An aspartate lies close to a lysine on the helical face of this target, a HEAT repeat domain-containing protein from Cyanophyceae, so that a binder meets opposite charges almost side by side.

Target sequence: MSENSLQTIFRKIKEGMASTEWLRYEVDSNALVKALKEAPTDHARIILCDVLGWRHEKRAVPIIINMLENDSFKVRSSAADALAKIGDPTSGNALLHRLELPEPKISVRRMLLAALGAVDCQEAIPLLIEYLQNPDPSQRGSAAWSLGEMRATEALQKLENALRSERSQYPRERMIEAIRKIKE

Starting design, a 70-residue minibinder: MSKKISKKIFEYLYDNFDGYEIRMFLFILNKTKSLEEAFKYLEREKEAGALDEEEVKAYLEAYKIYEESK

Computed backbone of the complex, before any changes:
Amino acid sequence: MSENSLQTIFRKIKEGMASTEWLRYEVDSNALVKALKEAPTDHARIILCDVLGWRHEKRAVPIIINMLENDSFKVRSSAADALAKIGDPTSGNALLHRLELPEPKISVRRMLLAALGAVDCQEAIPLLIEYLQNPDPSQRGSAAWSLGEMRATEALQKLENALRSERSQYPRERMIEAIRKIKE
Amino acid sequence: MSKKISKKIFEYLYDNFDGYEIRMFLFILNKTKSLEEAFKYLEREKEAGALDEEEVKAYLEAYKIYEESK
């Protein structure tokens, strides 16, 4: 039974968007988790991560954590996005650890920064404060957003200092909103 | 969002984008009526610091493929 289900899942994934709706609504969560574990391609990993994130499936968290170090940066980013959507605090240490390793893709770093806030990783606050000074404005913005989401009161003075010198609109707006959330 | 996604653009998205980028692309499709509108929107986001030039090029390429596959 489950082997036939996996074959059907992987075939439908190759068929496109119709398989995404079927995966979201018709396939049992146990089958989806098994399919992710046994995924034959990065294409399948990306789709299954997206579906399991959409379902907030906490049982997928250990498998998705392992995917944070996949050779494909698209898989790494999809894993971080799925963990953020699941929102399980138990993924916080893995997300933080991955961000402390070399990550050449800005899109992956940006997603990891946002995911730390989404899972309420309090241990990440010192690193997020450092990212307020990052040369890349999108990473400054993601760090600010996460500090606001976590209501990181200890970051308030650093956010206010960063805002005074911030010239890019995106991180500036994120810093303003973060300060507002912390003070409310 | 009511815009249809062909198999061609769907496969392109999942071969080249992560899950966040796919959601952002679909948002751009829903927000804009043309490649010209998408270009203007993406250039404003780049100037704001939300995206870099490489990301703008990637979204525009996907948009062109979407229009070709309609």
């Amino acid at each position: 039974m489950s082997e036939n289900s996996l074959q059907t899942i992987f075939r439908k994934i190759k068929e496109g968007m119709a398989s995404t709706e079927w995966l979201r609504y018709e396939v049992d969560s146990n089958a989806l988790v098994k399919a992710l574990k046994e995924a034959p391609t990065d294409h399948a990993r990306i789709i299954l991560c997206d579906v399991l994130g959409w379902r907030h499936e906490k049982r997928a968290v250990p498998i998705i954590i392992n995917m944070l170090e996949n050779d494909s940066f698209k898989v790494r980013s999809s894993a971080a996005d799925a963990l953020a959507k699941i929102g399980d605090p138990t993924s916080g240490n893995a997300l933080l650890h991955r961000l402390e390793l070399p990550e050449p893709k800005i899109s992956v770093r940006r997603m990891l920064l946002a995911a730390l806030g989404a899972v309420d990783c309090q241990e990440a606050i010192p690193l997020l404060i450092e990212y307020l000074q990052n040369p890349d404005p999108s990473q400054r913005g993601s760090a600010a957003w996460s500090l606001g989401e976590m209501r990181a009161t200890e970051a308030l003075q650093k956010l206010e200092n960063a805002l005074r010198s911030e010239r890019s609109q995106y991180p500036r707006e994120r810093m303003i909103e973060a300060i507002r959330k912390i003070k409310e | 969002m009511s815009k249809k996604i062909s198999k061609k653009i769907f496969e392109y998205l999942y071969d080249n984008f992560d899950g966040y980028e796919i959601r952002m692309f679909l948002f751009i499709l829903n927000k804009t009526k043309s490649l010209e509108e998408a270009f203007k929107y993406l250039e404003r986001e780049k100037e704001a610091g939300a995206l870099d030039e490489e990301e703008v090029k990637a979204y525009l390429e996907a948009y062109k493929i979407y229009e070709e596959s309609k």

All structures here are computed, and the effect of each swap is inferred from a model's assessment of the interface, not measured. Swaps always refer to binder residues, and each round is made on the current lead, the best design up to that point.

Round 1 makes Y14→L in the binder's first helix, where the tyrosine rests against target H43, I46 and I47. One would expect this variant to bind more weakly than the starting design, which remains the lead. The model cannot place it with confidence. Leucine is hydrophobic, but it probably lacks the reach and flat surface with which a ring covers this patch.

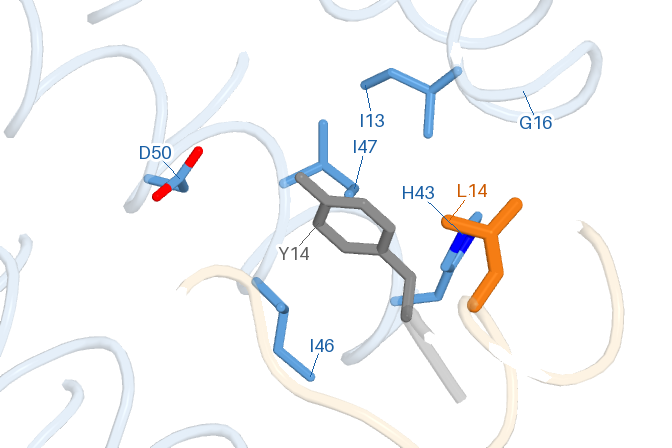
Y14→L near target H43, I46, I47 and D50, with the old side chain in gray, the new one in orange and target residues in blue. In every panel, a dashed line is a polar contact in that particular model; the description keeps to bonds found in a majority of the models.

Round 2 pairs F17→N with D18→G in the loop after that helix. F17 only grazes target I46 and K74, while D18 lies against target K74 and hydrogen-bonds to S77. For the binder carrying both, the predicted association is strongly disfavored relative to the current lead. No reliable pose emerges, and the loss cannot be assigned to either swap from this round alone.

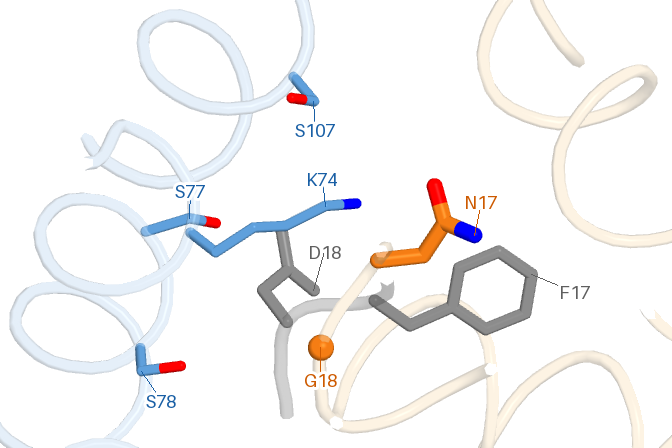
F17→N and D18→G overlaid on the earlier pose, with target K74, S77 and S78.

Round 3 combines F10→E and A48→L. F10, in the first helix, contacts target G16 and I47; A48, in the third, forms backbone hydrogen bonds with target Q169 and Y170. In this variant the modelled hold is weaker, and the swaps are dropped. The binder shifts, bringing E10 against target M17 and L48 against R167 and S168, and its backbone bonds to target S78 and S138 disappear. A charge on a hydrophobic patch or extra bulk at a close backbone contact could each be responsible.

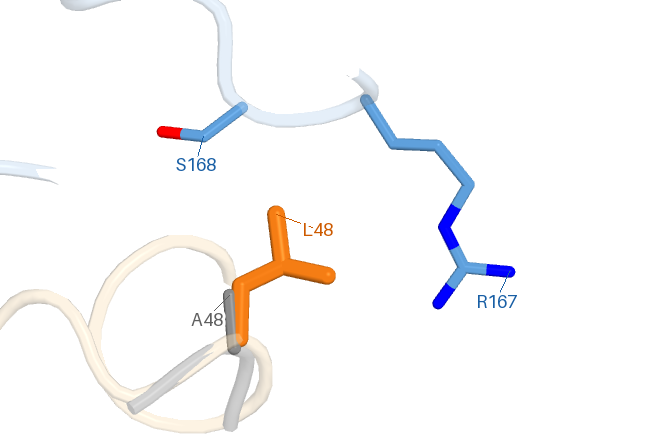
A48→L beside target R167 and S168, with the old binder overlaid on the new pose.

Round 4 introduces R23→G and G49→P. R23, in the second helix, forms a salt bridge with target D81 close to the like-charged K85, and the backbone of loop residue G49 bonds to target S138. One would expect much weaker binding than with the current lead, and the model finds no dependable placement. Either swap is a plausible cause: glycine removes the charge and destabilizes helices, while proline restricts the loop and has no amide hydrogen to donate.

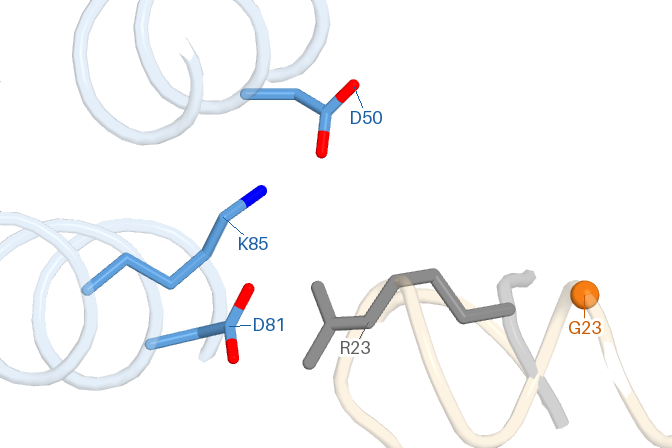
R23→G overlaid on the earlier pose, with target D50, D81 and K85.

Round 5 tests F10→S with A50→V. F10 contacts target G16 and I47, and loop residue A50 sits against target Y170. With this pair, the computed association is less favorable, so the lead is unchanged. S10 hydrogen-bonds to the backbone of target M17 and V50 still meets Y170, but binder G19 loses its bond to target S78. A polar contact may be poor compensation for the ring, although the valine could also contribute.

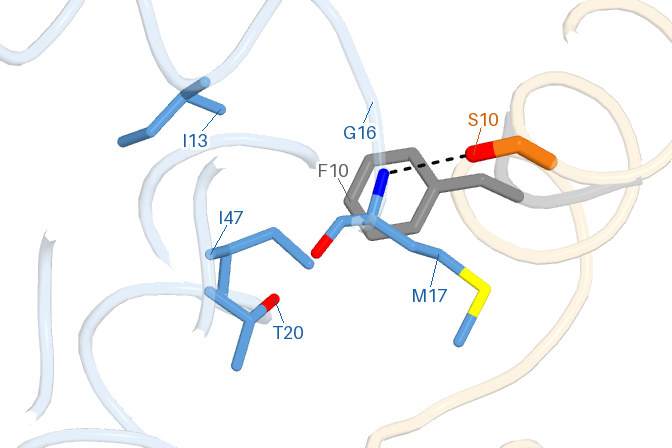
F10→S among target G16, M17, T20 and I47.

Round 6 makes E11→N in the first helix, where the glutamate just brushes target K14. The variant's predicted hold is stronger, and it becomes the current lead. N11 itself only skims target I13, G16 and H43, but binder K7 now meets target G16 and binder D15 hydrogen-bonds to H43. The benefit seems indirect, with a shorter, neutral side chain perhaps letting the helix settle more closely.

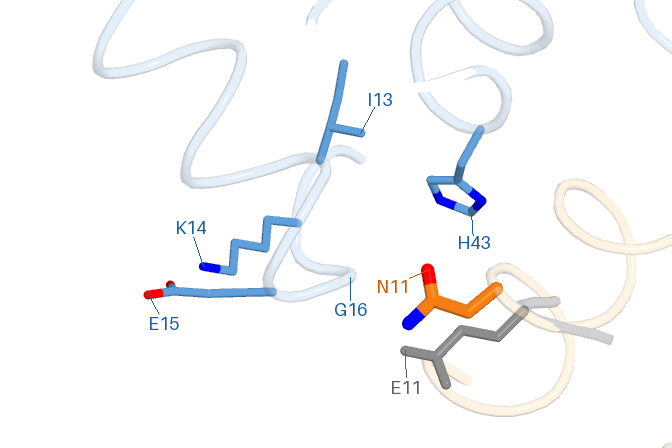
E11→N near target I13, K14, G16 and H43.

Round 7 joins R23→K to E55→S. In the current lead, R23 bridges to both target D50 and D81, and E55, in the fourth helix, pairs with target R110. One would expect this variant to bind far more weakly, and it is discarded with no trustworthy pose. Lysine keeps the charge but lacks arginine's broad hydrogen-bonding head, and serine cannot form a salt bridge; their effects are not separated.

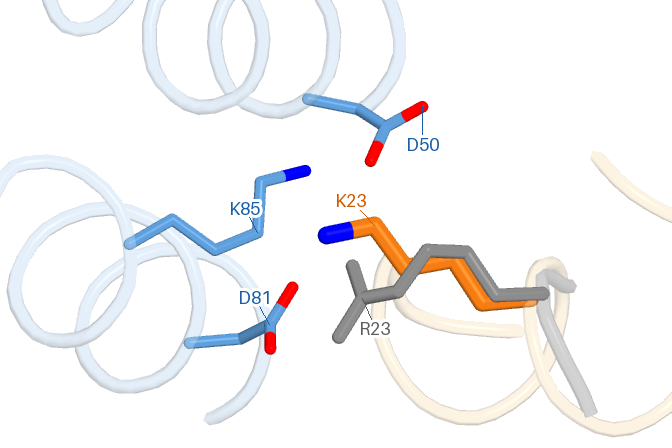
R23→K overlaid on the earlier pose, with target D50, D81 and K85.

Round 8 makes D52→T at a loop position with no consistent target contact. For the binder carrying it, the predicted association is on par with the current lead, and the swap is not adopted. T52 reaches target I106 only marginally, apparently too little to matter.

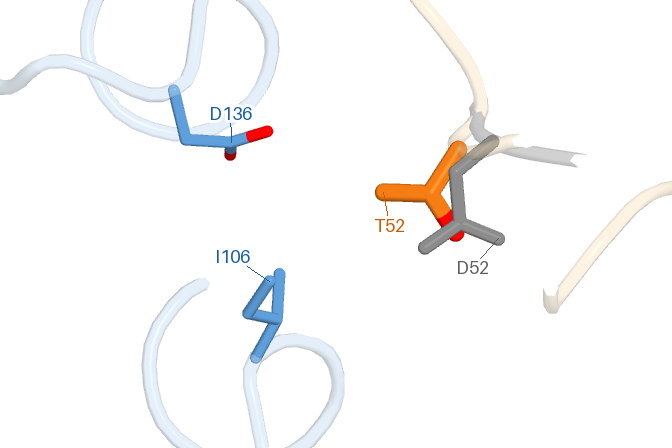
D52→T near target I106 and D136.

Round 9 makes Y14→F. In the current lead, the tyrosine lies on target I46 and I47 and hydrogen-bonds to D50. In this variant the modelled hold is weaker, so tyrosine stays. F14 rests on target H43 and I47 and makes a backbone bond to H43, but has no hydroxyl for D50. The contacts of binder K7, F10 and D15 with target G16, I47 and H43, respectively, are also lost. Since leucine fared poorly too, the hydroxyl probably helps position the whole helix.

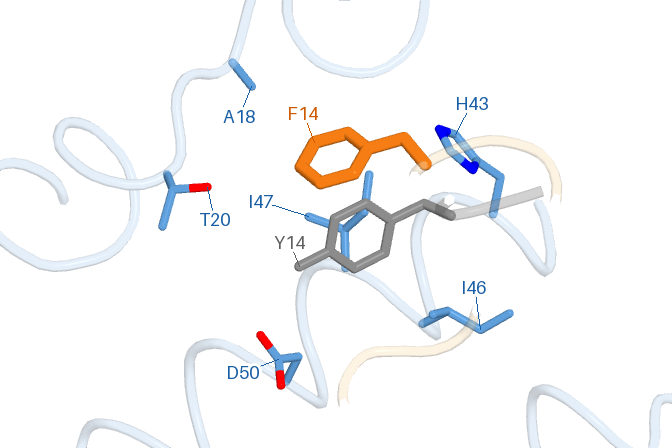
Y14→F with target H43, I46, I47 and D50.

Round 10 brings together D18→G and D52→T. D18 contacts target S78 and hydrogen-bonds to S77, whereas D52 has no consistent partner. One would expect this variant to bind far more tightly, and it takes over as the current lead. G18 lightly touches target I46, K74 and S78, and T52 now sits against I106. Because D52→T alone made little difference, the gain likely comes from the glycine or from the combination. Glycine may ease the turn into the second helix and spare a carboxylate from partial burial. This also casts suspicion on F17→N in round 2, although the background differed.

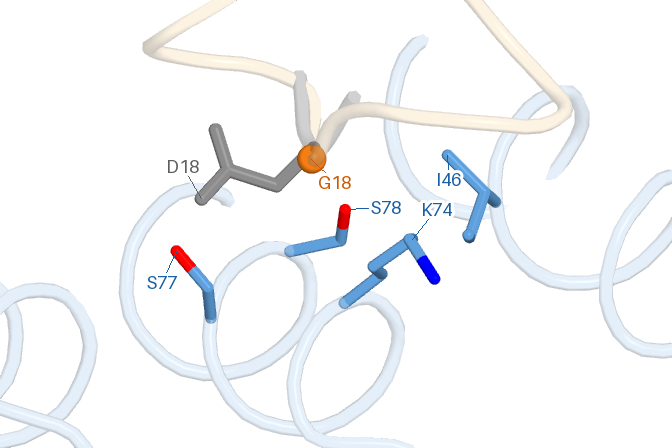
D18→G beside target I46, K74, S77 and S78.

Round 11 couples R23→W with E54→G. R23 pairs with target D50 and D81, and E54, in the fourth helix, with target K105. For this binder, the computed association is heavily disfavored, and the lead stands. No convincing pose is found. Both swaps remove salt bridges, and a bulky neutral ring seems ill suited to the acidic site, but neither is tested alone.

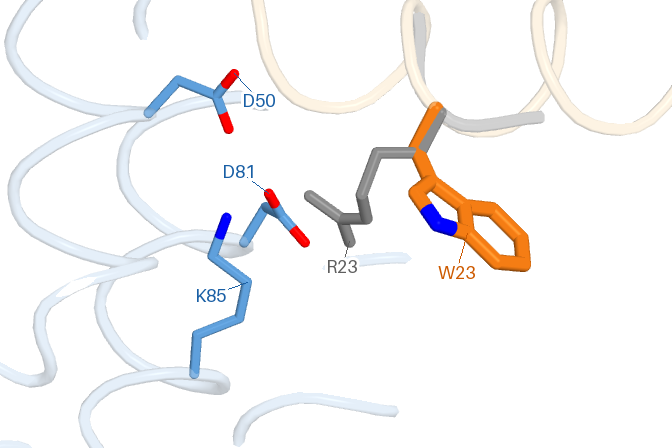
R23→W overlaid on the earlier pose, with target D50, D81 and K85.

Round 12 makes S6→W just before the first helix, where serine barely reaches target M17 and A18. The variant's predicted hold is much weaker, and the swap is set aside. W6 does lie against target G16 and M17, but binder Y14 loses its hydrogen bond to target D50. The large ring may nudge the helix out of position, so that a peripheral contact costs a central one.

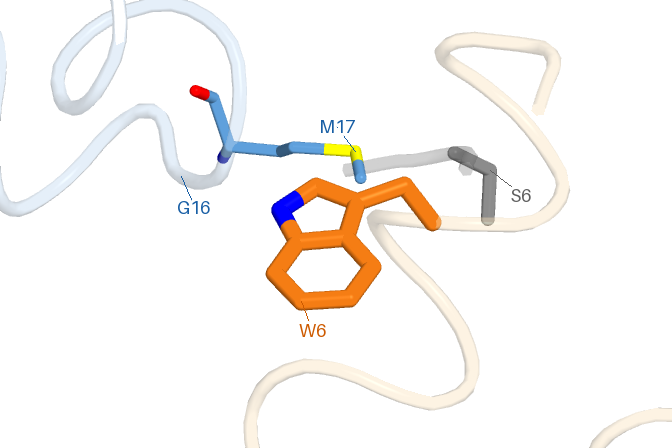
S6→W next to target G16 and M17.

Round 13 applies F10→T and N11→Y. F10 now nestles between target I47 and the loop from M17 to T20, and N11 rests on target H43. One would expect binding far weaker than the current lead's, which is retained. The variant cannot be positioned reliably. Threonine would leave much of the phenylalanine's space empty, and tyrosine may crowd H43.

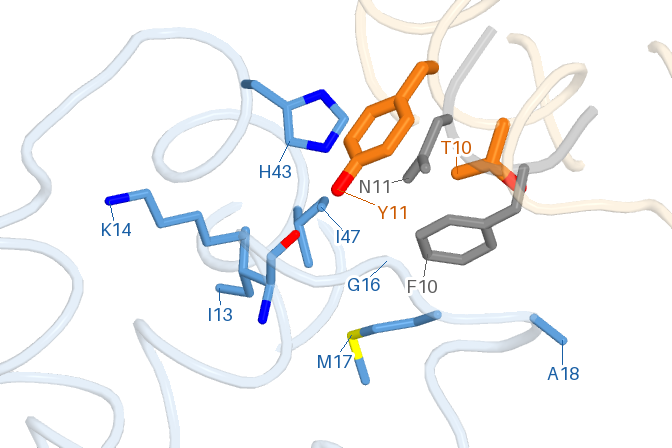
F10→T and N11→Y overlaid on the earlier pose, with target G16, M17, H43 and I47.

Round 14 pairs E21→M with E55→L. E21, in the second helix, is in only glancing contact with target S77 and S107, while E55 forms its salt bridge with target R110. With both swaps, the predicted association is sharply disfavored, and neither is kept. The pose is uncertain, but replacing acids with hydrophobic groups plausibly suits this basic part of the target poorly.

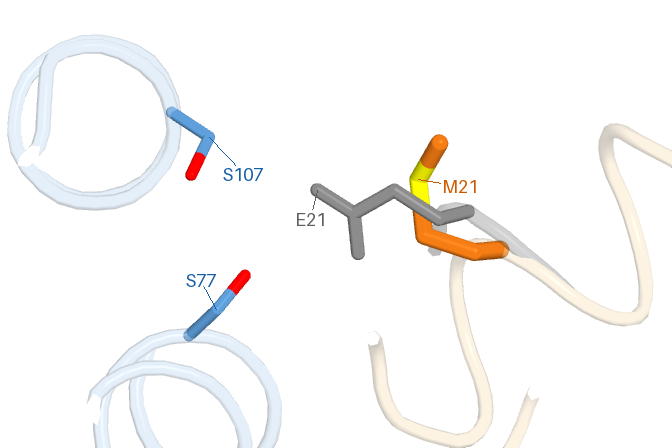
E21→M overlaid on the earlier pose, with target S77 and S107.

Round 15 makes S2→E and G19→S. S2 has no consistent target contact, and G19, at the start of the second helix, bonds through its backbone to target S78. In this variant the modelled hold is stronger, making it the current lead. E2 also finds no steady partner. S19 keeps the backbone bond, fits against target D50 and S78, and adds a hydrogen bond to D81. A small hydroxyl donor suits this acidic spot and is the likelier source of the gain, though it is not tested alone.

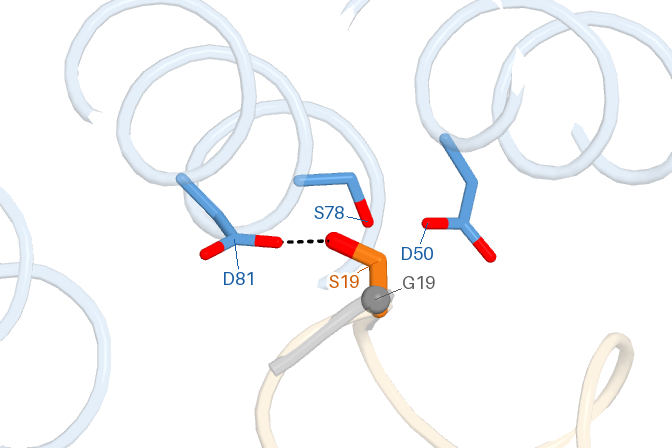
G19→S among target D50, S78 and D81.

Round 16 combines S6→H and E21→N. S6 skims target M17 and A18, and E21 skims target S77, S107 and R110. One would expect the variant to bind much more weakly, so the lead is unchanged. There is no credible pose, and such light contacts do not explain the size of the loss. Bulk at position 6 or the lost charge near target R110 may matter.

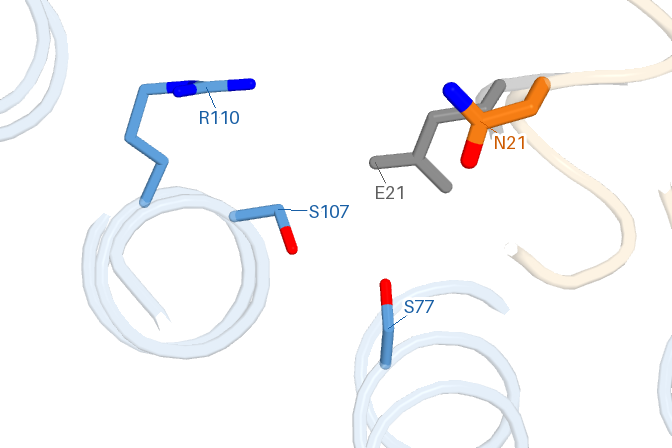
E21→N overlaid on the earlier pose, with target S77, S107 and R110.

Round 17 introduces F17→K and E21→M. F17 grazes target I46 and K74, and E21 lies at the edge of target S77, S107 and R110. For the binder carrying these, the predicted association is far less favorable, and both are dropped. The model again offers no firm placement. The pair makes the binder more positive near target K74 and R110, which may be repulsive, and F17 might also support the binder's own fold.

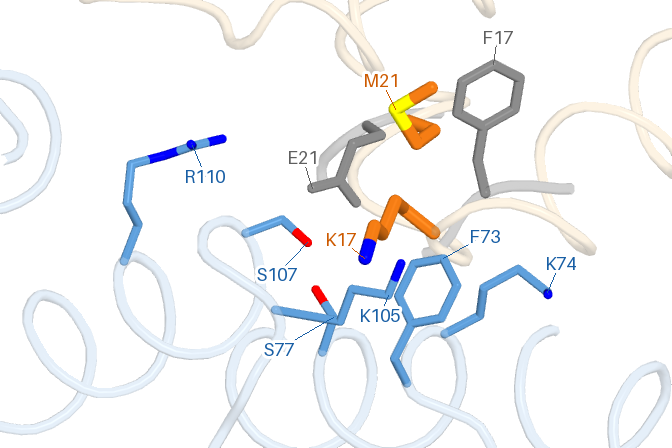
F17→K and E21→M overlaid on the earlier pose, with target K74, K105, S107 and R110.

The best design overall is the lead from round 15, carrying S2→E, E11→N, D18→G, G19→S and D52→T. Its interface is modelled with confidence, and it is predicted to bind far better than the starting design.

Final design: MEKKISKKIFNYLYDNFGSYEIRMFLFILNKTKSLEEAFKYLEREKEAGALTEEEVKAYLEAYKIYEESK

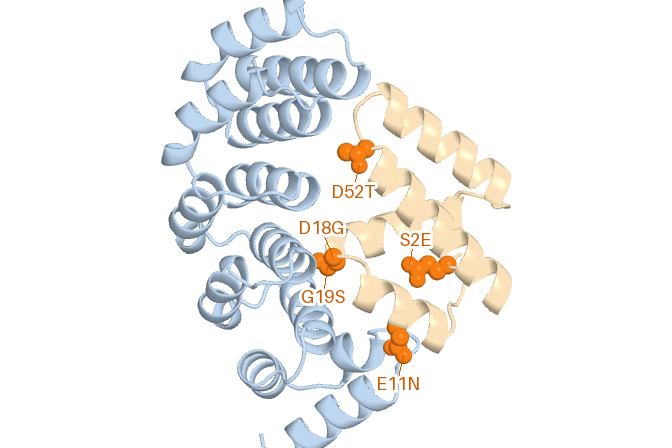
The final complex, with the target in pale blue, the binder in pale orange and the side chains that differ from the start as orange spheres.

Against this target, the predictions favor aromatic residues on the patch around target I47: phenylalanine at binder position 10, and tyrosine at 14, where the hydroxyl reaches target D50. Near target S78 and D81 they favor glycine at 18, serine at 19 and arginine at 23, with binder Y20 lying on target D81 and M111. Further along, the favored design keeps binder A48, G49 and A50 close to target S138, Q169 and Y170, sets T52 against target I106 and pairs E55 with target R110. Short, neutral asparagine is preferred to glutamate at 11.

The predictions argue against tryptophan at binder position 6 and against leucine or phenylalanine at 14. They also discourage replacing binder F10, F17, E21, R23 or E55, or enlarging positions 48 to 50, although that evidence comes only from paired swaps. Overall, they favor small adjustments that preserve the existing aromatic and charged anchors.